Researcher: The target is a cupin domain-containing protein from Pseudomonadota, with this sequence: MDDRLSTFIDEADAYAQCEAAGYTAHKFDFPAEENEAHWHDFDSLTFVTSGVLTIFDVEKGTSYACGAGTKIIGQKGFAHREKSDGFSAIIGFAEDPATLTQPINKPLPVTL

The starting minibinder is: SPPTPREREALDAVAQVQINIRGRSLAELRAEVAERIRGVPRAERWLERMLEQIERGENPLPRI

A model of the two together, with the target as the first chain:
């Protein structure tokens, strides 16, 4: 199992895990989209609640199809790309999302 | 302290605005969430900050 993937039970569990970590959590509905490789300068947790989010790990050259019940650990500096036909998730941010430094999706190379 | 259910609903509505911006005016985005955030000052303040970022062409909560 990849160190970035884990599981969760339901929405209440996802919110509880974010609270325990001190993260600010919000629920989102994402339309179908595919983005380019990027990274973030903050830590996050993504709890997929419906649909399938495919995460491509740029450094390892692998991908993961993450369906409902999958927890994705978004360590700062993780270079990745995403694809989905639409999905919903609870996302926990280690920092207040209103204060994050733009651009949120930072281009490669990783410059932590 | 954790937000109340009403506060959580309002804050989530604001967070979703960034996901829904394609092809929408600021007035339309504001109108979509107005009733859901009414009376929740933190959500109202966050919406205004987010709309300013969108107006500058920024993406305050991108897909992760």
């Amino acid at each position: 199992m990849d160190d970035r993937l884990s599981t969760f039970i339901d929405e209440a569990d996802a919110y509880a895990q974010c609270e325990a970590a001190g993260y600010t959590a919000h629920k989102f509905d994402f339309p179908a989209e595919e983005n380019e490789a990027h990274w973030h300068d903050f830590d996050s947790l993504t709890f997929v609640t419906s649909g399938v989010l495919t995460i491509f790990d740029v450094e390892k050259g692998t991908s993961y199809a993450c369906g409902a019940g999958t927890k994705i650990i978004g360590q700062k500096g993780f270079a990745h790309r995403e694809k989905s036909d639409g999905f919903s998730a609870i996302i926990g941010f280690a920092e207040d999302p209103a204060t994050l430094t733009q651009p949120i999706n930072k281009p490669l190379p990783v410059t932590l | 302290s954790p937000p109340t259910p009403r506060e959580r609903e309002a804050l989530d509505a604001v967070a979703q605005v960034q996901i829904n911006i394609r092809g929408r005016s600021l007035a339309e985005l504001r109108a979509e969430v107005a009733e859901r955030i009414r009376g929740v000052p933190r959500a109202e303040r966050w919406l205004e900050r987010m709309l300013e970022q969108i107006e500058r062409g920024e993406n305050p909560l991108p897909r992760i």

Modeller: Every structure and outcome here is a computed prediction, and none has been confirmed by experiment.

Researcher: Which way does the predicted affinity move with Ile64→Val in the binder?

Modeller: It stays about level, so the starting design remains the current lead. Ile64, at the tip of the binder's tail, rests against target Ile91 and Phe93. The shorter valine touches target Thr46, Glu82 and Ile91, and its backbone hydrogen-bonds to His38, His80 and Glu82. Binder Asp12 also gains a hydrogen bond to target Tyr15. These gains may offset the lost Phe93 contact.

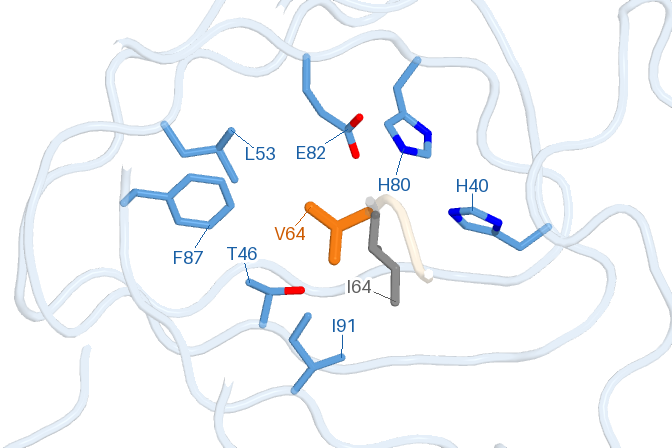
Ile64→Val, with the old side chain gray, the new one orange, and target residues including His80, Glu82 and Ile91 blue. These views use one predicted model apiece and draw its polar contacts as dashes; the text counts only contacts that most of the models share.

Researcher: Is the Gln16→Val mutant expected to bind more strongly than the current lead?

Modeller: No, it is predicted to be far weaker. Gln16, in the binder's first helix, lies against target Asp29 and hydrogen-bonds to its backbone. With valine, no reliable binding arrangement emerges. A short, nonpolar side chain cannot make that bond, which may be part of the reason.

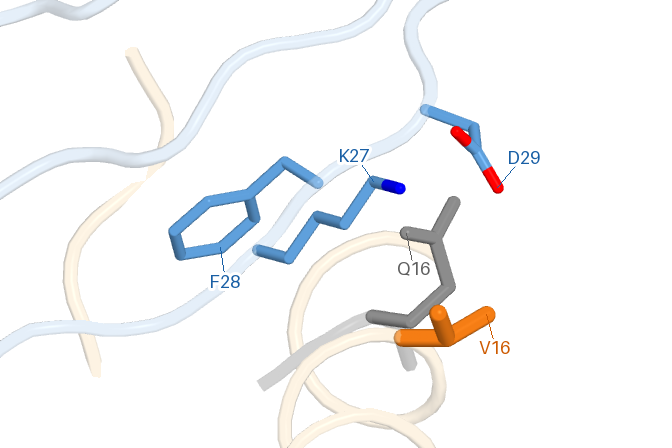
Gln16→Val beside target Lys27, Phe28 and Asp29.

Researcher: Does Ala15→Leu/Gln53→Glu strengthen the binder's modelled hold?

Modeller: No, predicted binding gets much weaker, and the binder's placement becomes uncertain. Ala15, in its first helix, fits against target His26 and Phe28, where leucine may be too bulky. Gln53, in its third helix, has no consistent target contact, though glutamate adds a charge. Either mutation could be responsible.

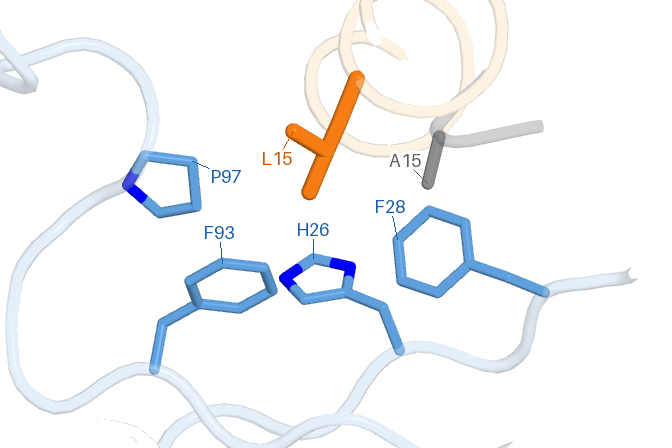
Ala15→Leu among target His26, Phe28, Phe93 and Pro97.

Researcher: Would Arg49→Pro help or hurt the interaction?

Modeller: It is predicted to hurt, leaving no well-defined complex. Binder Arg49, in the third helix, only grazes target Ala98, so its contacts explain little. Losing arginine, or introducing a residue that suits helices poorly, may disturb the binder's own structure.

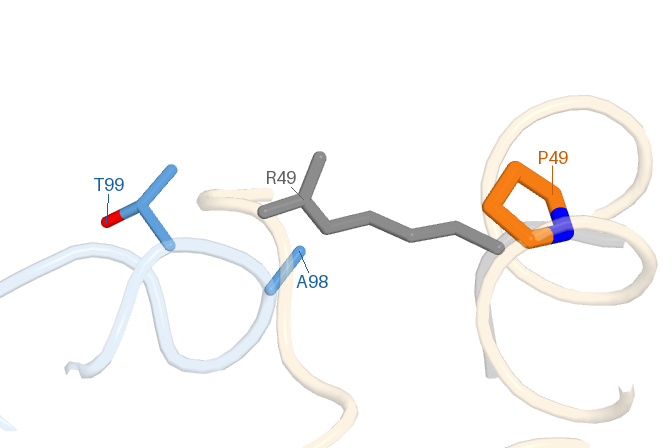
Arg49→Pro, overlaid on the earlier design's pose, near target Ala98 and Thr99.

Researcher: Where does affinity go with Arg8→Thr/Asp12→Ile?

Modeller: Sharply downward in the prediction. In the binder's first helix, Arg8 leans on target Tyr15, while Asp12 touches and hydrogen-bonds to target His26. The mutant cannot be placed reliably. Threonine lacks arginine's reach and isoleucine's side chain cannot hydrogen-bond, so both are plausible causes.

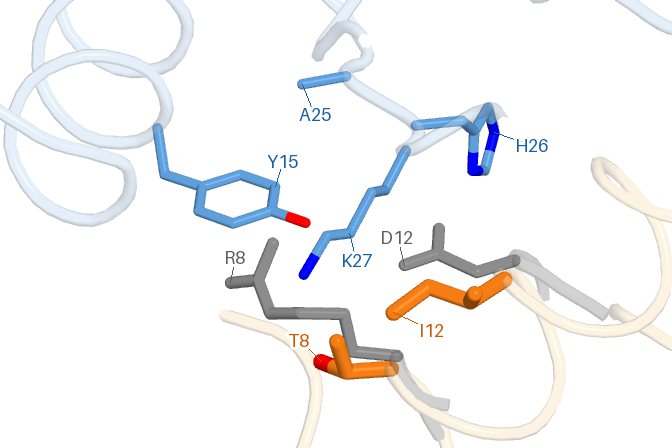
Arg8→Thr/Asp12→Ile, overlaid on the earlier design's pose, with target Tyr15, Ala25, His26 and Lys27.

Researcher: Is the Arg63→Leu mutant a stronger binder than the current lead?

Modeller: No, it is computed to be about equivalent and is not kept. In the binder's tail, Arg63 forms a salt bridge with target Glu33, bonds to the backbone of Pro31 and touches Phe30 and Glu82. Leucine merely brushes target Asn105. Meanwhile binder Ile64 trades target Phe93 for Glu82, Phe87 and a backbone hydrogen bond to His38, which may compensate.

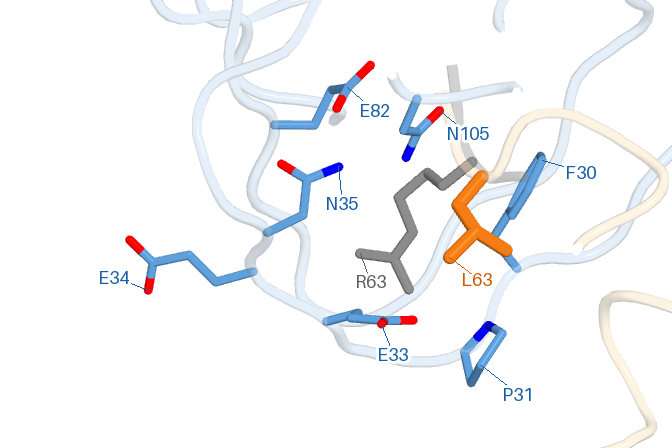
Arg63→Leu with target Phe30, Pro31, Glu33, Glu82 and Asn105.

Researcher: Does Pro62→Phe strengthen how the binder holds the target?

Modeller: Yes, predicted binding strengthens greatly, and this mutant becomes the current lead. Proline at this tail position touches only target Ile104. Phenylalanine also reaches Phe28, Ile91 and Phe93, suggesting that its ring fills a hydrophobic pocket. Binder Ile64 gives up target Phe93, but new hydrogen bonds link binder Gln53 and Glu58 to target Gln102, and the binder's Leu61 backbone to target Asn105.

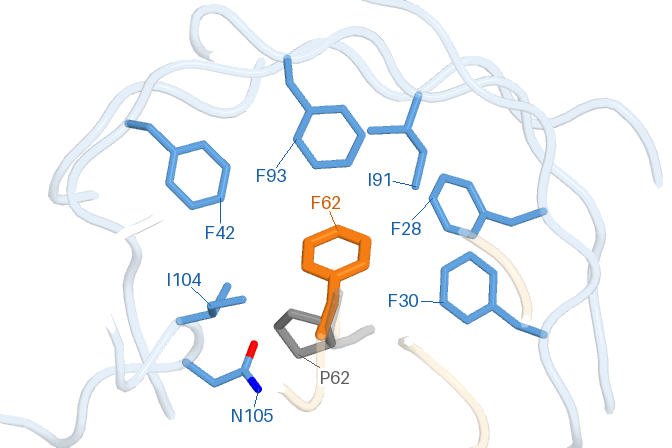
Pro62→Phe among target Phe28, Ile91, Phe93 and Ile104.

Researcher: Would Gln16→His help or hurt?

Modeller: It hurts predicted binding badly. Histidine keeps both the packing against target Asp29 and the bond to its backbone, so the local contacts don't explain the drop. Farther away, binder Asp12 loses contact with target Lys27, and binder Glu58 and Asn59 lose their hydrogen bonds to target Gln102. Glutamine's slender, flexible shape may seat the helix in a way neither histidine nor valine can.

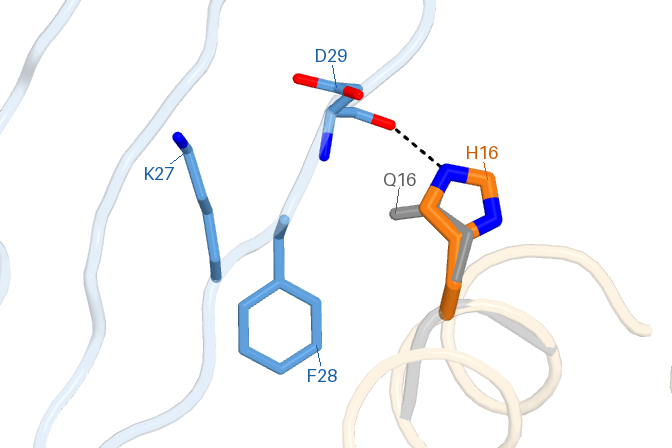
Gln16→His beside target Lys27, Phe28 and Asp29.

Researcher: In which direction does Phe62→Val move the affinity?

Modeller: Far downward, as modelled. In place of the ring's contacts with target Phe28, Ile91, Phe93 and Ile104, valine just skims Phe30. The hydrogen bonds from binder Gln53, Glu58 and Leu61 vanish too. Being hydrophobic seems insufficient without the size to reach into the pocket.

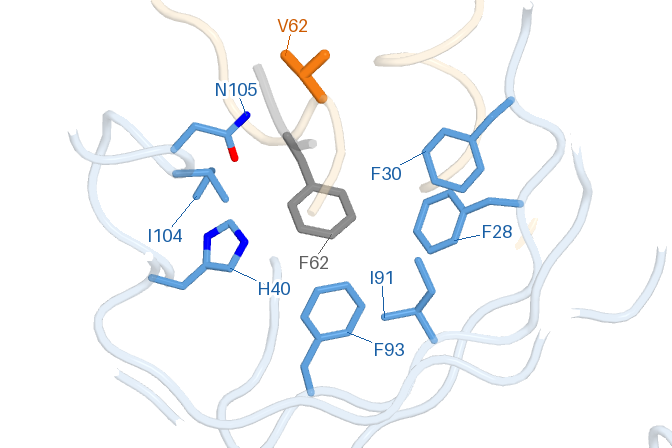
Phe62→Val among target Phe28, Phe30, Ile91, Phe93 and Ile104.

Researcher: Does Glu58→Leu/Pro60→Thr make a stronger binder than the current lead?

Modeller: No, a far weaker one is predicted, with no dependable position on the target. In the binder's tail, Glu58 touches and hydrogen-bonds to target Gln102, while Pro60 lightly meets target Gln102 and Ile104. Leucine removes a polar group and threonine may loosen the tail, but their effects cannot be separated.

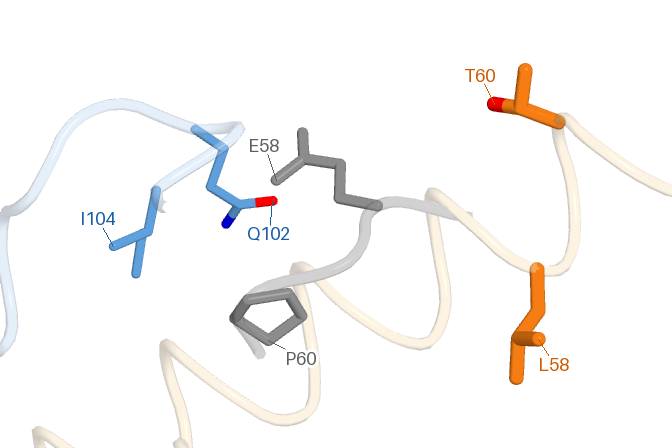
Glu58→Leu/Pro60→Thr, overlaid on the earlier design's pose, near target Gln102 and Ile104.

Researcher: Does Ile19→Tyr tighten the binder's grip?

Modeller: No, computed binding gets much weaker. Ile19, in the binder's first helix, nestles against target Phe28 and Phe30, whereas the tyrosine mutant finds no convincing fit. Its longer ring and polar hydroxyl probably suit this nonpolar spot poorly.

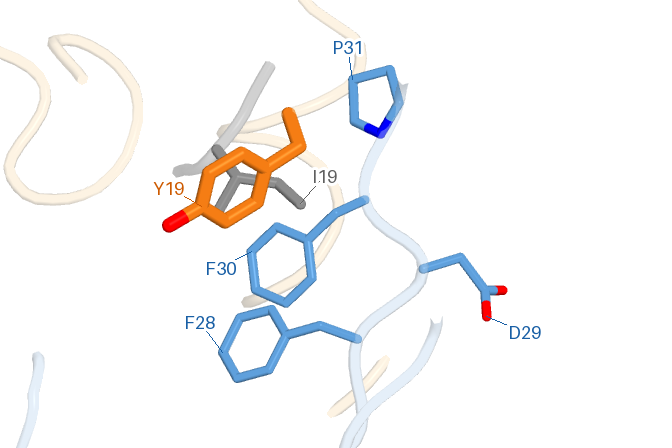
Ile19→Tyr beside target Phe28, Asp29, Phe30 and Pro31.

Researcher: Would Gln18→Met/Ile64→Val help or hurt the interaction?

Modeller: It is predicted to help, and both mutations join Phe62 in the current lead. Gln18, in the binder's first helix, hardly reaches target Pro97 and Ile104, while the nonpolar methionine settles against Pro97. Binder Val64 keeps isoleucine's contacts with target Phe30 and Phe87 and its backbone bonds to His40, His80 and Glu82, but loses Leu53, Ile91 and the bond to His38.

Binder Pro60 now rests on target Gln102 and binder Phe62 on target His40, although binder Glu58 loses its bond to Gln102. Valine alone makes little difference in the starting design, which points toward methionine, but that design lacks Phe62, so the credit is uncertain.

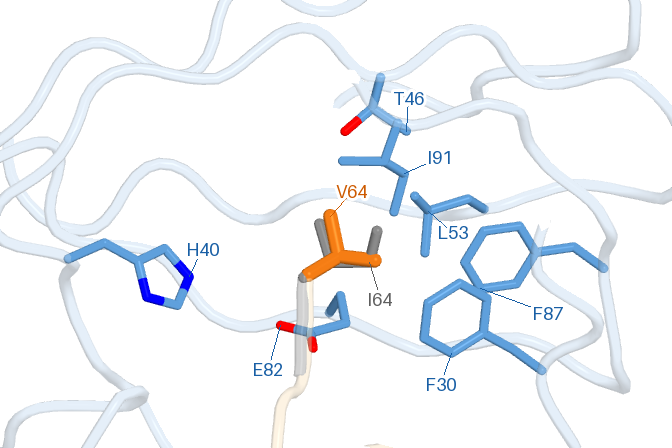
Ile64→Val among target Phe30, His40, Leu53, Glu82, Phe87 and Ile91.

Researcher: Which way does affinity move with Arg42→Ala?

Modeller: Predicted affinity stays roughly put, and the current lead is unchanged. Neither side chain at this position in the binder's third helix makes lasting contact with the target, which fits the lack of effect.

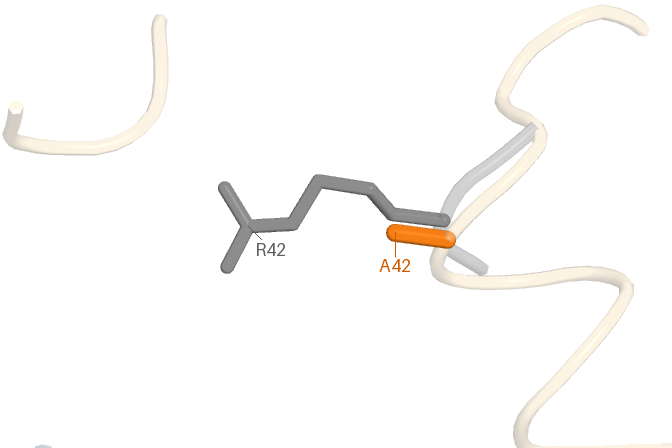
Arg42→Ala, with no target residue near enough to be drawn.

Researcher: Is the Leu26→Ala/Trp46→Phe mutant a stronger binder?

Modeller: No, it is predicted to be weaker. Trp46, in the binder's third helix, spans target His26, Pro97 and Ala98, while phenylalanine retains only His26. Binder Met18, Pro60 and Leu61 also lose interactions. New contacts from binder Pro2, Asp12 and Arg49 to target Glu19, Tyr15 and Asp96, respectively, apparently fail to compensate. The smaller ring is a plausible cause, but shrinking binder Leu26, in the second helix and off the interface, could also affect the fold.

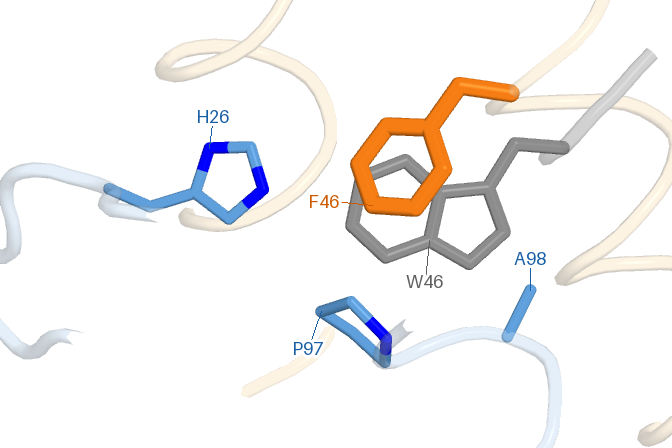
Trp46→Phe beside target His26, Pro97 and Ala98.

Researcher: Does Phe62→Met strengthen the hold on the target?

Modeller: No, modelled binding becomes far weaker. Methionine keeps target Phe28, Phe93 and Ile104 and adds Pro97, but loses Phe30, His40 and Ile91. Binder Asp12 also lets go of target Lys27, and binder Met18 of target Pro97. Taken with proline and valine, this suggests that the pocket prefers a broad aromatic ring.

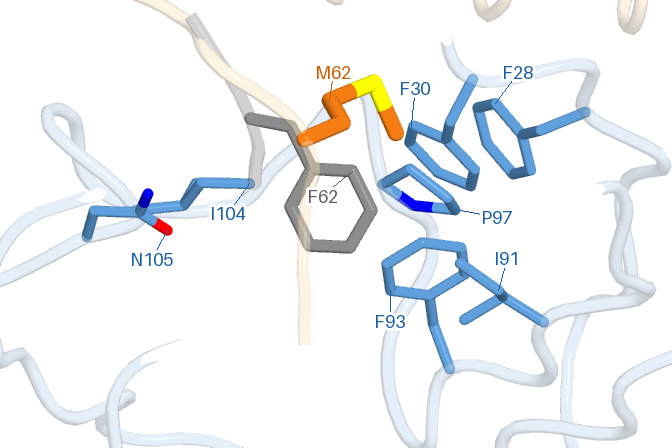
Phe62→Met among target Phe28, Phe30, Ile91, Phe93, Pro97 and Ile104.

Researcher: Would Arg49→Leu help or hurt?

Modeller: It hurts greatly in the prediction. Both side chains only graze target Ala98, so direct contacts offer no explanation. Elsewhere, binder Met18 loses target Pro97, and binder Gln53 and Pro60 lose their interactions with target Gln102. Since leucine suits helices yet fares poorly, as proline does, arginine itself may matter, perhaps through its charge or by supporting the binder's shape.

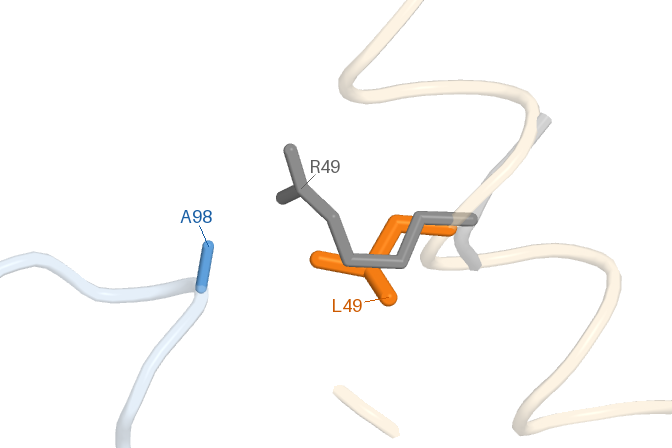
Arg49→Leu near target Ala98.

Researcher: Which design is best overall?

Modeller: The one carrying Gln18→Met/Pro62→Phe/Ile64→Val. It is predicted to bind far better than the starting design, with a confidently modelled interface. Its sequence is: SPPTPREREALDAVAQVMINIRGRSLAELRAEVAERIRGVPRAERWLERMLEQIERGENPLFRV

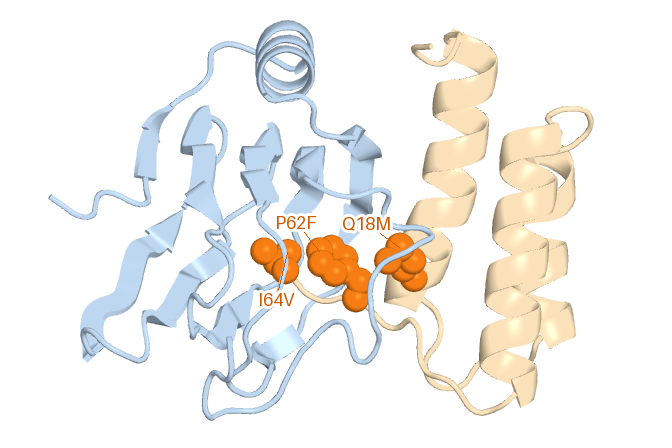
The final complex, with the target pale blue, the binder pale orange and the side chains that differ from the start as orange spheres.

Researcher: What does this target want from a binder?

Modeller: Most clearly, the predictions favor phenylalanine at binder position 62, surrounded by target Phe28, Phe30, His40, Ile91, Phe93 and Ile104. Nearby, the tail's backbone hydrogen-bonds to target His40, His80, Glu82, Gln102 and Asn105. Binder position 64 accepts isoleucine or valine, and the salt bridge from binder Arg63 appears dispensable, at least in the starting design.

Along the binder's first helix, they favor glutamine at 16 for the backbone of target Asp29, and a compact hydrophobic residue at 19 for target Phe28 and Phe30. Paired mutations give less certain support for methionine at 18 and tryptophan at 46 against target Pro97, a small alanine at 15, and the binder's polar Arg8 and Asp12 facing target Tyr15 and His26.

The predictions argue against nonaromatic residues at binder position 62, tyrosine at 19, valine or histidine at 16, and changing Glu58 and Pro60 together. They also favor keeping binder Arg49, even though it scarcely meets the target.